# Reshaping a nanobody against excisionase

An arginine on one helix of excisionase, a protein from Enterobacteriaceae, faced two aspartates of the starting nanobody (VHH). Around it lay more arginines, two threonines and a tryptophan. Binding was never measured; every structure and outcome here is a computed prediction.

Target sequence: MSNELELMKTRDICEQLCITPRTLDRYRKRKKSENPFPDPDCSYMGGPNKWLKSRVIEWQQKRNASGKPACQWPI

Starting nanobody: QVQLVQSGGGLVQAGGSLRLSCAASVRISSILDLGWYRQAPGKQRELVADIGSDGSIDYADSGKGRFTISRDNAKNTVYLQMNRLKPEDTAVYYCHAEDVKYGGGEAWGQGTQVTVSS

The predicted pose of the binder on its target:
Amino acid sequence: MSNELELMKTRDICEQLCITPRTLDRYRKRKKSENPFPDPDCSYMGGPNKWLKSRVIEWQQKRNASGKPACQWPI
Amino acid sequence: QVQLVQSGGGLVQAGGSLRLSCAASVRISSILDLGWYRQAPGKQRELVADIGSDGSIDYADSGKGRFTISRDNAKNTVYLQMNRLKPEDTAVYYCHAEDVKYGGGEAWGQGTQVTVSS
């Protein structure tokens, strides 16, 4: 609820997922049947891509049925 | 579900080499991404290297030029060759697989300690 309009840039996403921008690009290029990372919610005039945080979280939850975030390893 | 069993690791002096192995319970050719992550005490887990189903390879800057990811489809195993190890490479290393085709999302190996003494 409180984060529904918050936008994330590539850097923000990579920090949250503990990956590189190159790995994020690979996720975006996956086939539709392979749970691709969503297209940007905001992309204009060749400016930086931005995603709604809620959409990033939704993608991450589909990816990991256990519900653990990528940066929080189960220790 | 995909299960990952790791081997390798241990104690090595700076400048030394180690090879980590990770065997999968399914054909690795059918897994979207296979890779290695590491977590040092008090730090967040970070990507070390991964290899996609399309053969693309990504290395984090921290190990670029020193670490090599590879796979052996016949042995159903992914490897991380780590050369010229530094004390800052000390961490628990985890094998990771992403597999949406077999209903599992992602799977993690049990972790292996790598300790690099100066």

Numbering runs sequentially along each chain rather than by an antibody scheme. Initially, binder D33 formed salt bridges with target R26 and R30, binder D50 with R26, and binder E98 with R30 and R63. The binder's framework residues R45, Y94 and W108 rested against target W73. All mutations were in the binder, each made on the running best, beginning with this design.

## Trial 1: S56D

The modeled complex suggested that S56D loosened binding. The CDR2 serine had only grazed target R26. Aspartate might have complemented that arginine, but the variant could not be placed reliably, leaving the loss unexplained.

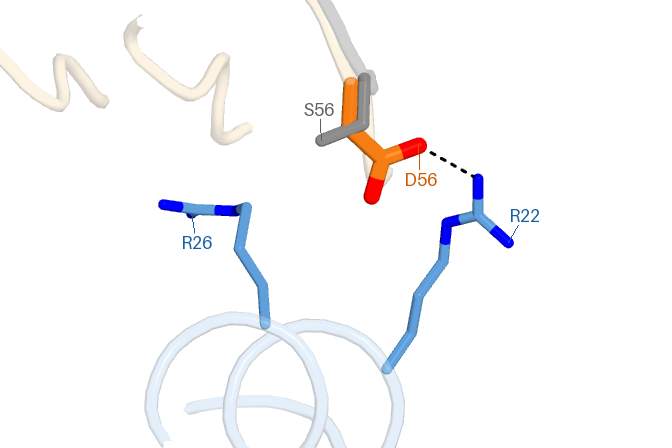
S56D beside target R22 and R26, with the old side chain gray, the new one orange and target residues blue. Here and below, any dashes link polar atoms that lie close in one sampled model; the text goes by what most predictions agree on, which may be fewer bonds.

## Trial 2: D50W and E98D

With D50W and E98D, the binder was predicted to hold much more loosely. The original residues had bridged to target R26, R30 and R63, and no dependable pose emerged without them. Either tryptophan's bulk or aspartate's shorter reach could have been responsible.

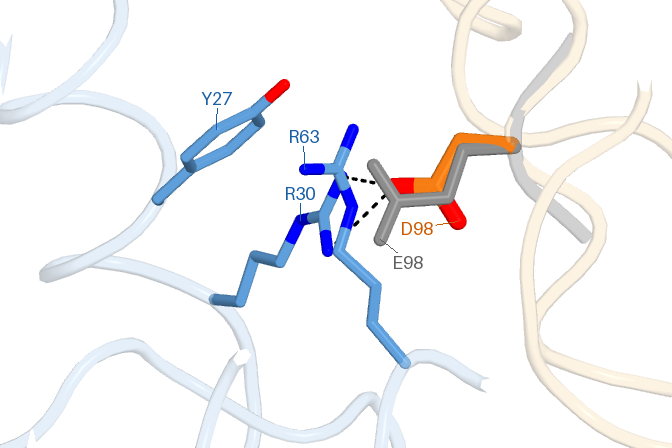
E98D near target Y27, R30 and R63.

## Trial 3: D33E

The D33E variant was expected to bind less tightly than the running best. In CDR1, D33 had paired with target R26 and R30. Glutamate kept the charge and added one carbon, which may have been awkward in this design, though its contacts remained uncertain.

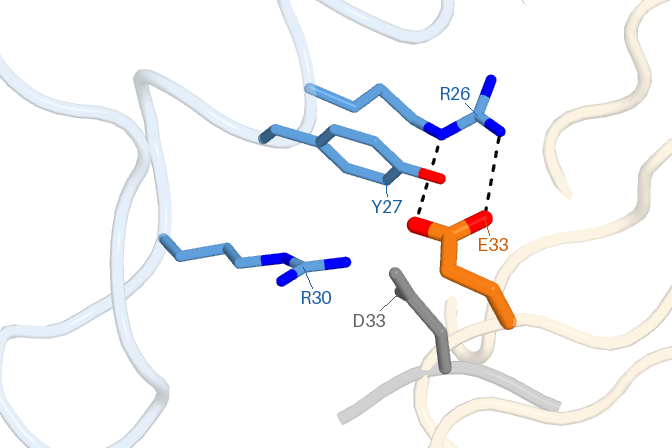
D33E near target R26, Y27 and R30.

## Trial 4: D33S and D50T

Following D33S and D50T, the computed complex was less stable. Both salt-bridge partners of target R26 became neutral hydroxyl residues, and the pose was unresolved. Lost charge pairing was a plausible cause, but the two effects could not be separated.

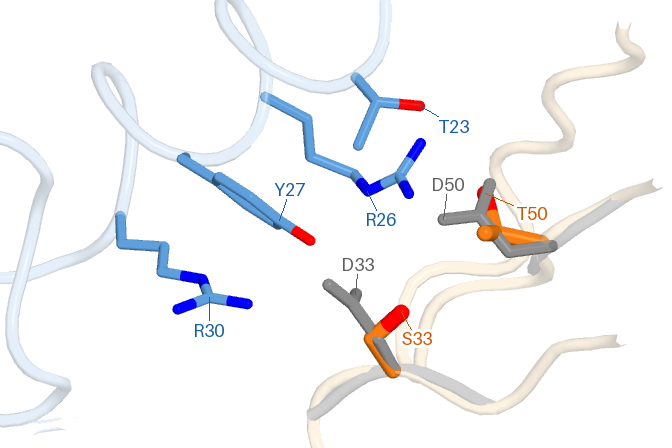
D33S and D50T laid onto the earlier pose, with target T23, R26, Y27 and R30.

## Trial 5: D54T

The D54T mutant looked like a step backward in the prediction. This CDR2 aspartate had made only marginal contact with target R26, and the variant lacked a trustworthy pose. Longer-range attraction may have mattered, since direct contacts explained little.

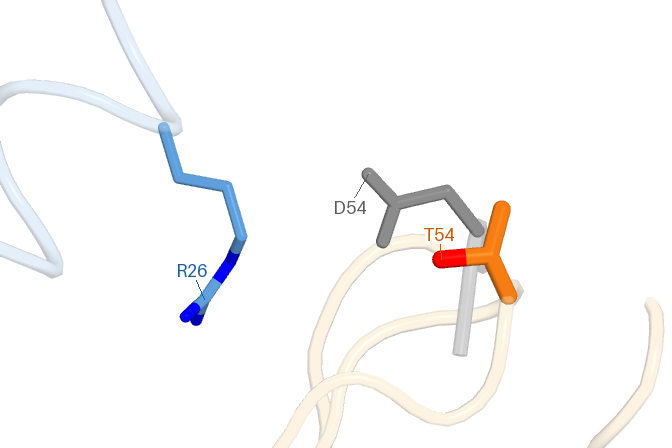
D54T near target R26.

## Trial 6: D50I and S56Q

With D50I and S56Q, predicted affinity roughly matched the running best. I50 gave up the salt bridge to target R26 but nestled against I19 and T23, while Q56 leaned on R26. Binder D33 and Y37 gained hydrogen bonds to target Y27 and the C18 backbone, respectively. These gains may have offset the lost bridge, but the pair was not kept.

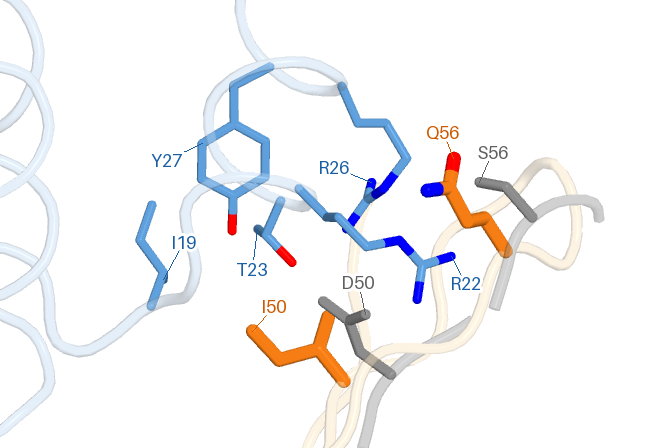
D50I and S56Q among target I19, R22, T23, R26 and Y27.

## Trial 7: D58K

Modeling suggested that D58K greatly loosened binding. In CDR2, D58 had hydrogen-bonded to target T20 and T23 and lain against R22. No reliable pose was found for lysine, whose length and positive charge probably suited this spot poorly.

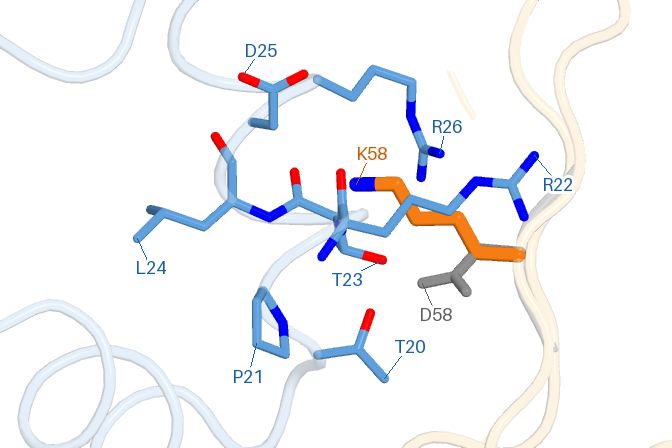
D58K laid onto the earlier pose, with target residues T20 through R26.

## Trial 8: D50E

D50E was predicted to make the binder grip more loosely. Glutamate retained the charge that D50 had offered target R26, yet left the pose in doubt. Charge alone was apparently insufficient here.

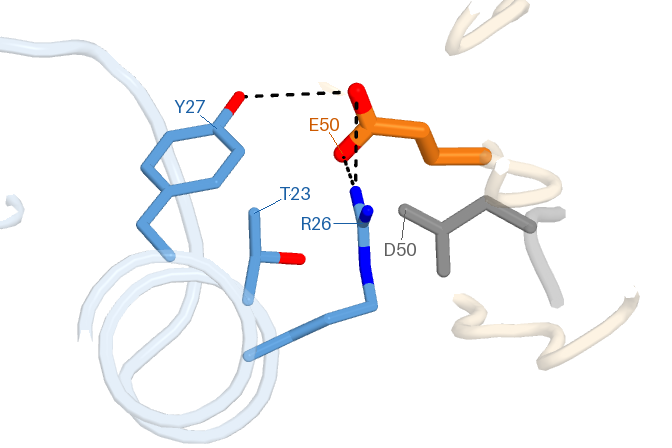
D50E near target T23, R26 and Y27.

## Trial 9: I57Q and V100N

The variant with I57Q and V100N was expected to bind less tightly. I57 had hydrogen-bonded to target R22 through its backbone, and V100 in CDR3 had touched target E34. Glutamine retains that backbone, and without a firm pose neither polar replacement could be singled out.

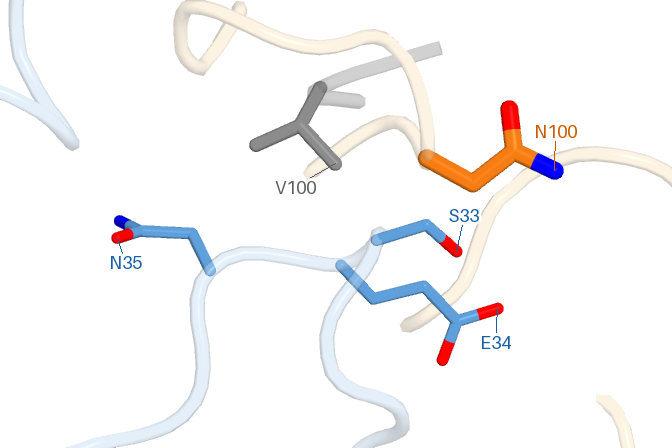
V100N laid onto the earlier pose, with target S33, E34 and N35.

## Trial 10: I57Q and E98L

After I57Q and E98L, the modeled complex was far less stable. Leucine could not reproduce the salt bridges from E98 to target R30 and R63. The binder's placement was uncertain, however, and I57Q may have contributed.

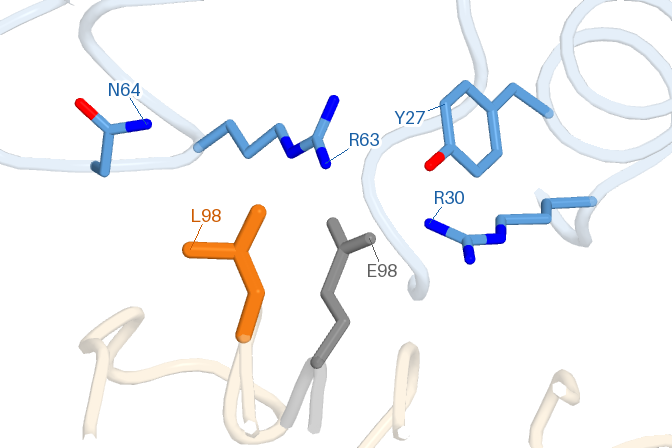
E98L near target Y27, R30, R63 and N64.

## Trial 11: D58S

The D58S mutant looked like an improvement in the model and became the running best. Serine kept the hydrogen bonds to target T20 and T23 and the contact with R22, so a small hydroxyl seemed sufficient. In the framework, binder Y37 gained contacts with target C18 and A70, and binder Q44 with C71, while binder E106 lost its bridge to R63. The smaller residue may have let the nanobody settle differently.

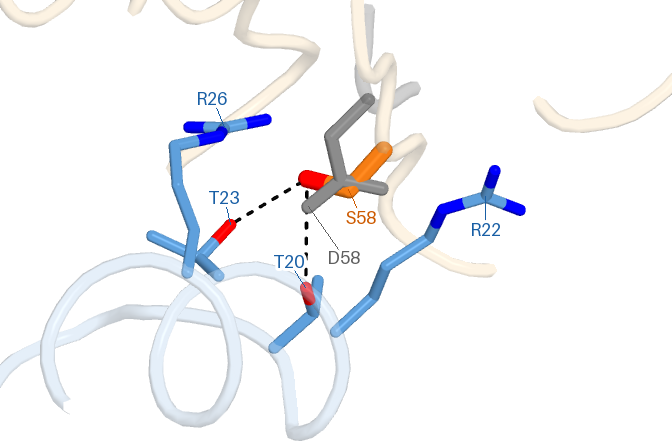
D58S beside target T20, R22, T23 and R26.

## Trial 12: D50L and G52E

With D50L and G52E, predicted affinity fell sharply. In the running best, D50 had hydrogen-bonded to target T23 and bridged to R26, which G52 just brushed. Lost polar contacts or crowding by the new glutamate might have been responsible, but no credible pose distinguished them.

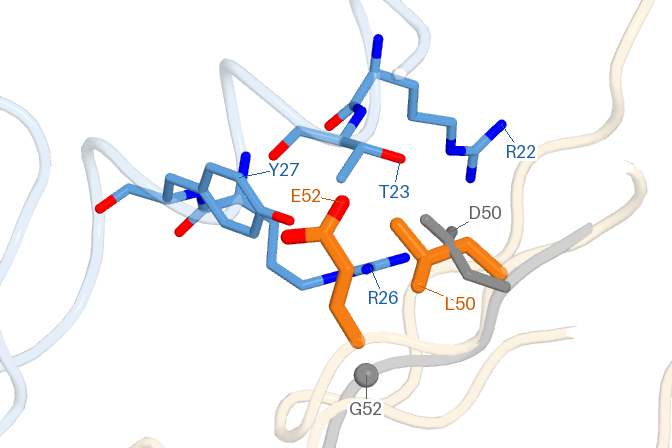
G52E and D50L laid onto the earlier pose, with target R22, T23, R26 and Y27.

## Trial 13: S58N

The modeled complex indicated that S58N loosened binding. Asparagine still hydrogen-bonded to target T20 and T23 but no longer packed against T20. Binder E106 regained target R63, whereas binder L32 lost R30 and E34, and binder Y37 lost its bond to C18. The larger side chain may have shifted the whole interface.

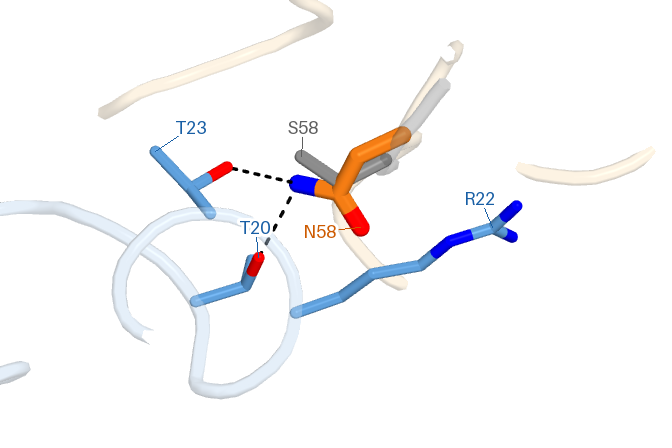
S58N beside target T20, R22 and T23.

## Trial 14: S56Y and S58T

Carrying S56Y and S58T, the binder was predicted to hold far more loosely. S56 had by now been hydrogen-bonding to target R26, and S58 to T20 and T23. Both replacements kept a hydroxyl but added bulk; crowding was possible, though the pose was too uncertain to show it.

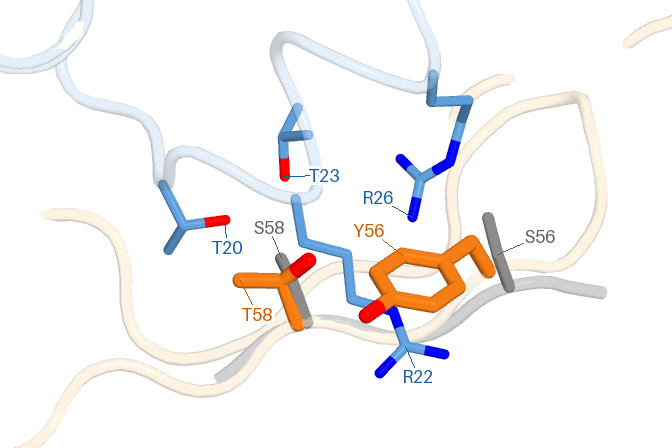
S58T and S56Y laid onto the earlier pose, with target T20, R22, T23 and R26.

## Trial 15: D54K

The D54K variant was expected to bind much less tightly. In the running best, D54 had formed a salt bridge with target R26. The variant gave no convincing pose, and reversing the charge probably turned attraction into repulsion.

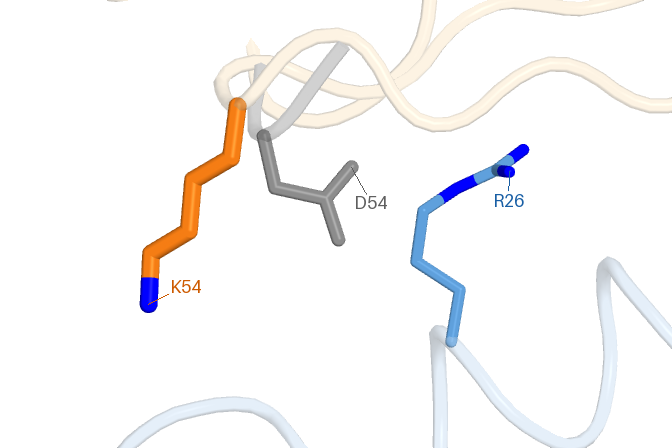
D54K near target R26.

## Trial 16: D33E and S56D

Following D33E and S56D, the computed complex was more stable, and both were carried forward. E33 kept the bridges to target R26 and R30 and added packing against R26 and Y27. D56 bridged to target R22 and R26, where serine had offered only hydrogen bonds. Binder D54 lost its bridge to R26, while binder E106 regained R63.

Each mutation alone had weakened predicted binding in the starting design. Their benefit here could have depended on each other, on S58, or both.

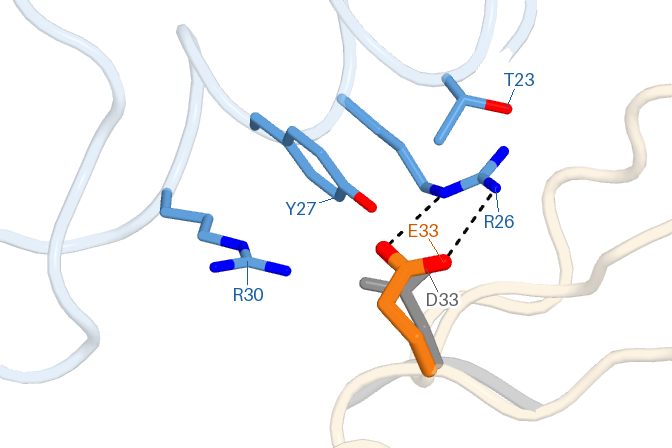
D33E beside target T23, R26, Y27 and R30.

## Trial 17: E98V

The E98V mutant looked like a large step backward in the prediction. CDR3's E98 had bridged to target R30 and R63 and packed against R63. Short, branched valine probably could supply neither interaction, although its contacts could not be established.

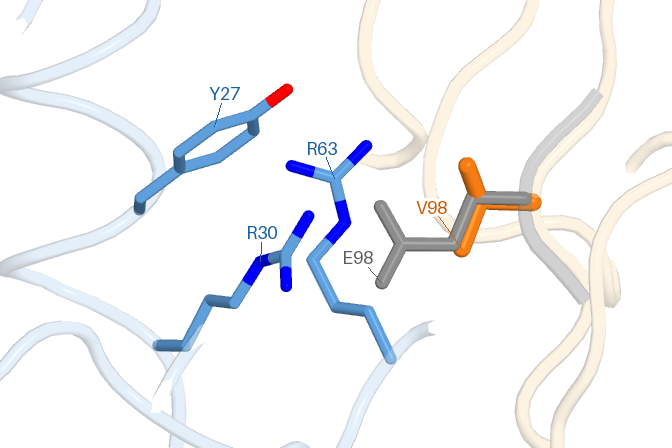
E98V laid onto the earlier pose, with target Y27, R30 and R63.

## Trial 18: E98Y

With E98Y, predicted affinity increased, making this the running best. Tyrosine surrendered both salt bridges but still lay against target R63; aromatic rings pack well against arginine. Binder E33 released R26, bridged to R63 as well as R30, and hydrogen-bonded to Y27. It may thus have taken over E98's charge pairing, while the ring supplied contact that valine could not.

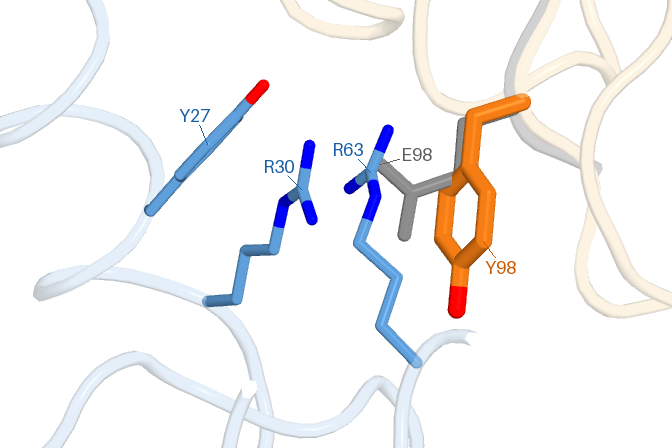
E98Y beside target Y27, R30 and R63.

## What the target wants

The overall best design carried D33E, S56D, D58S and E98Y. It had a confidently modeled interface and was predicted to bind far better than the start.

Final sequence: QVQLVQSGGGLVQAGGSLRLSCAASVRISSILELGWYRQAPGKQRELVADIGSDGDISYADSGKGRFTISRDNAKNTVYLQMNRLKPEDTAVYYCHAYDVKYGGGEAWGQGTQVTVSS

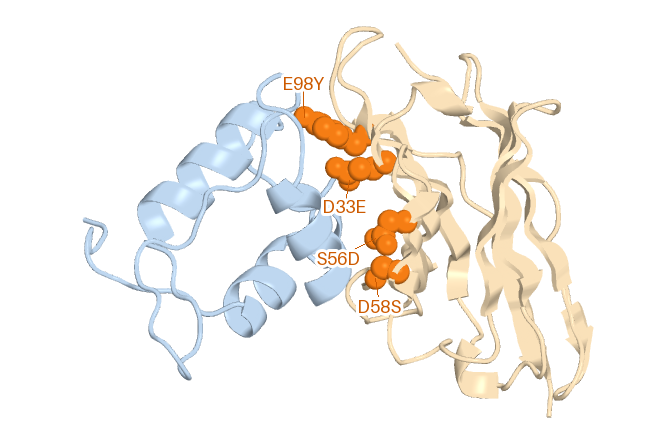
The final complex, with the target pale blue, the binder pale orange and the changed side chains as orange spheres.

The predictions favored well-placed acids facing the target's arginines: binder D50 at R26, D56 at R22 and R26, E33 at R30 and R63, and E106 at R63. E33 and D56 helped only as a pair, in a design already containing S58. Position 58 did best with a small serine bonding to target T20 and T23, and position 98 with tyrosine against R63. Binder R45, Y94 and W108 covered the target's A70 to I75 stretch, though framework substitutions went untested.

The predictions argued against lysine at 54 or 58, asparagine at 58, threonine at 54, glutamate at 50 and valine at 98. No replacement of D50 helped, although isoleucine was tolerated alongside Q56. Beside this arginine-rich surface, the modeled value of a charge depended on its reach and its neighbors.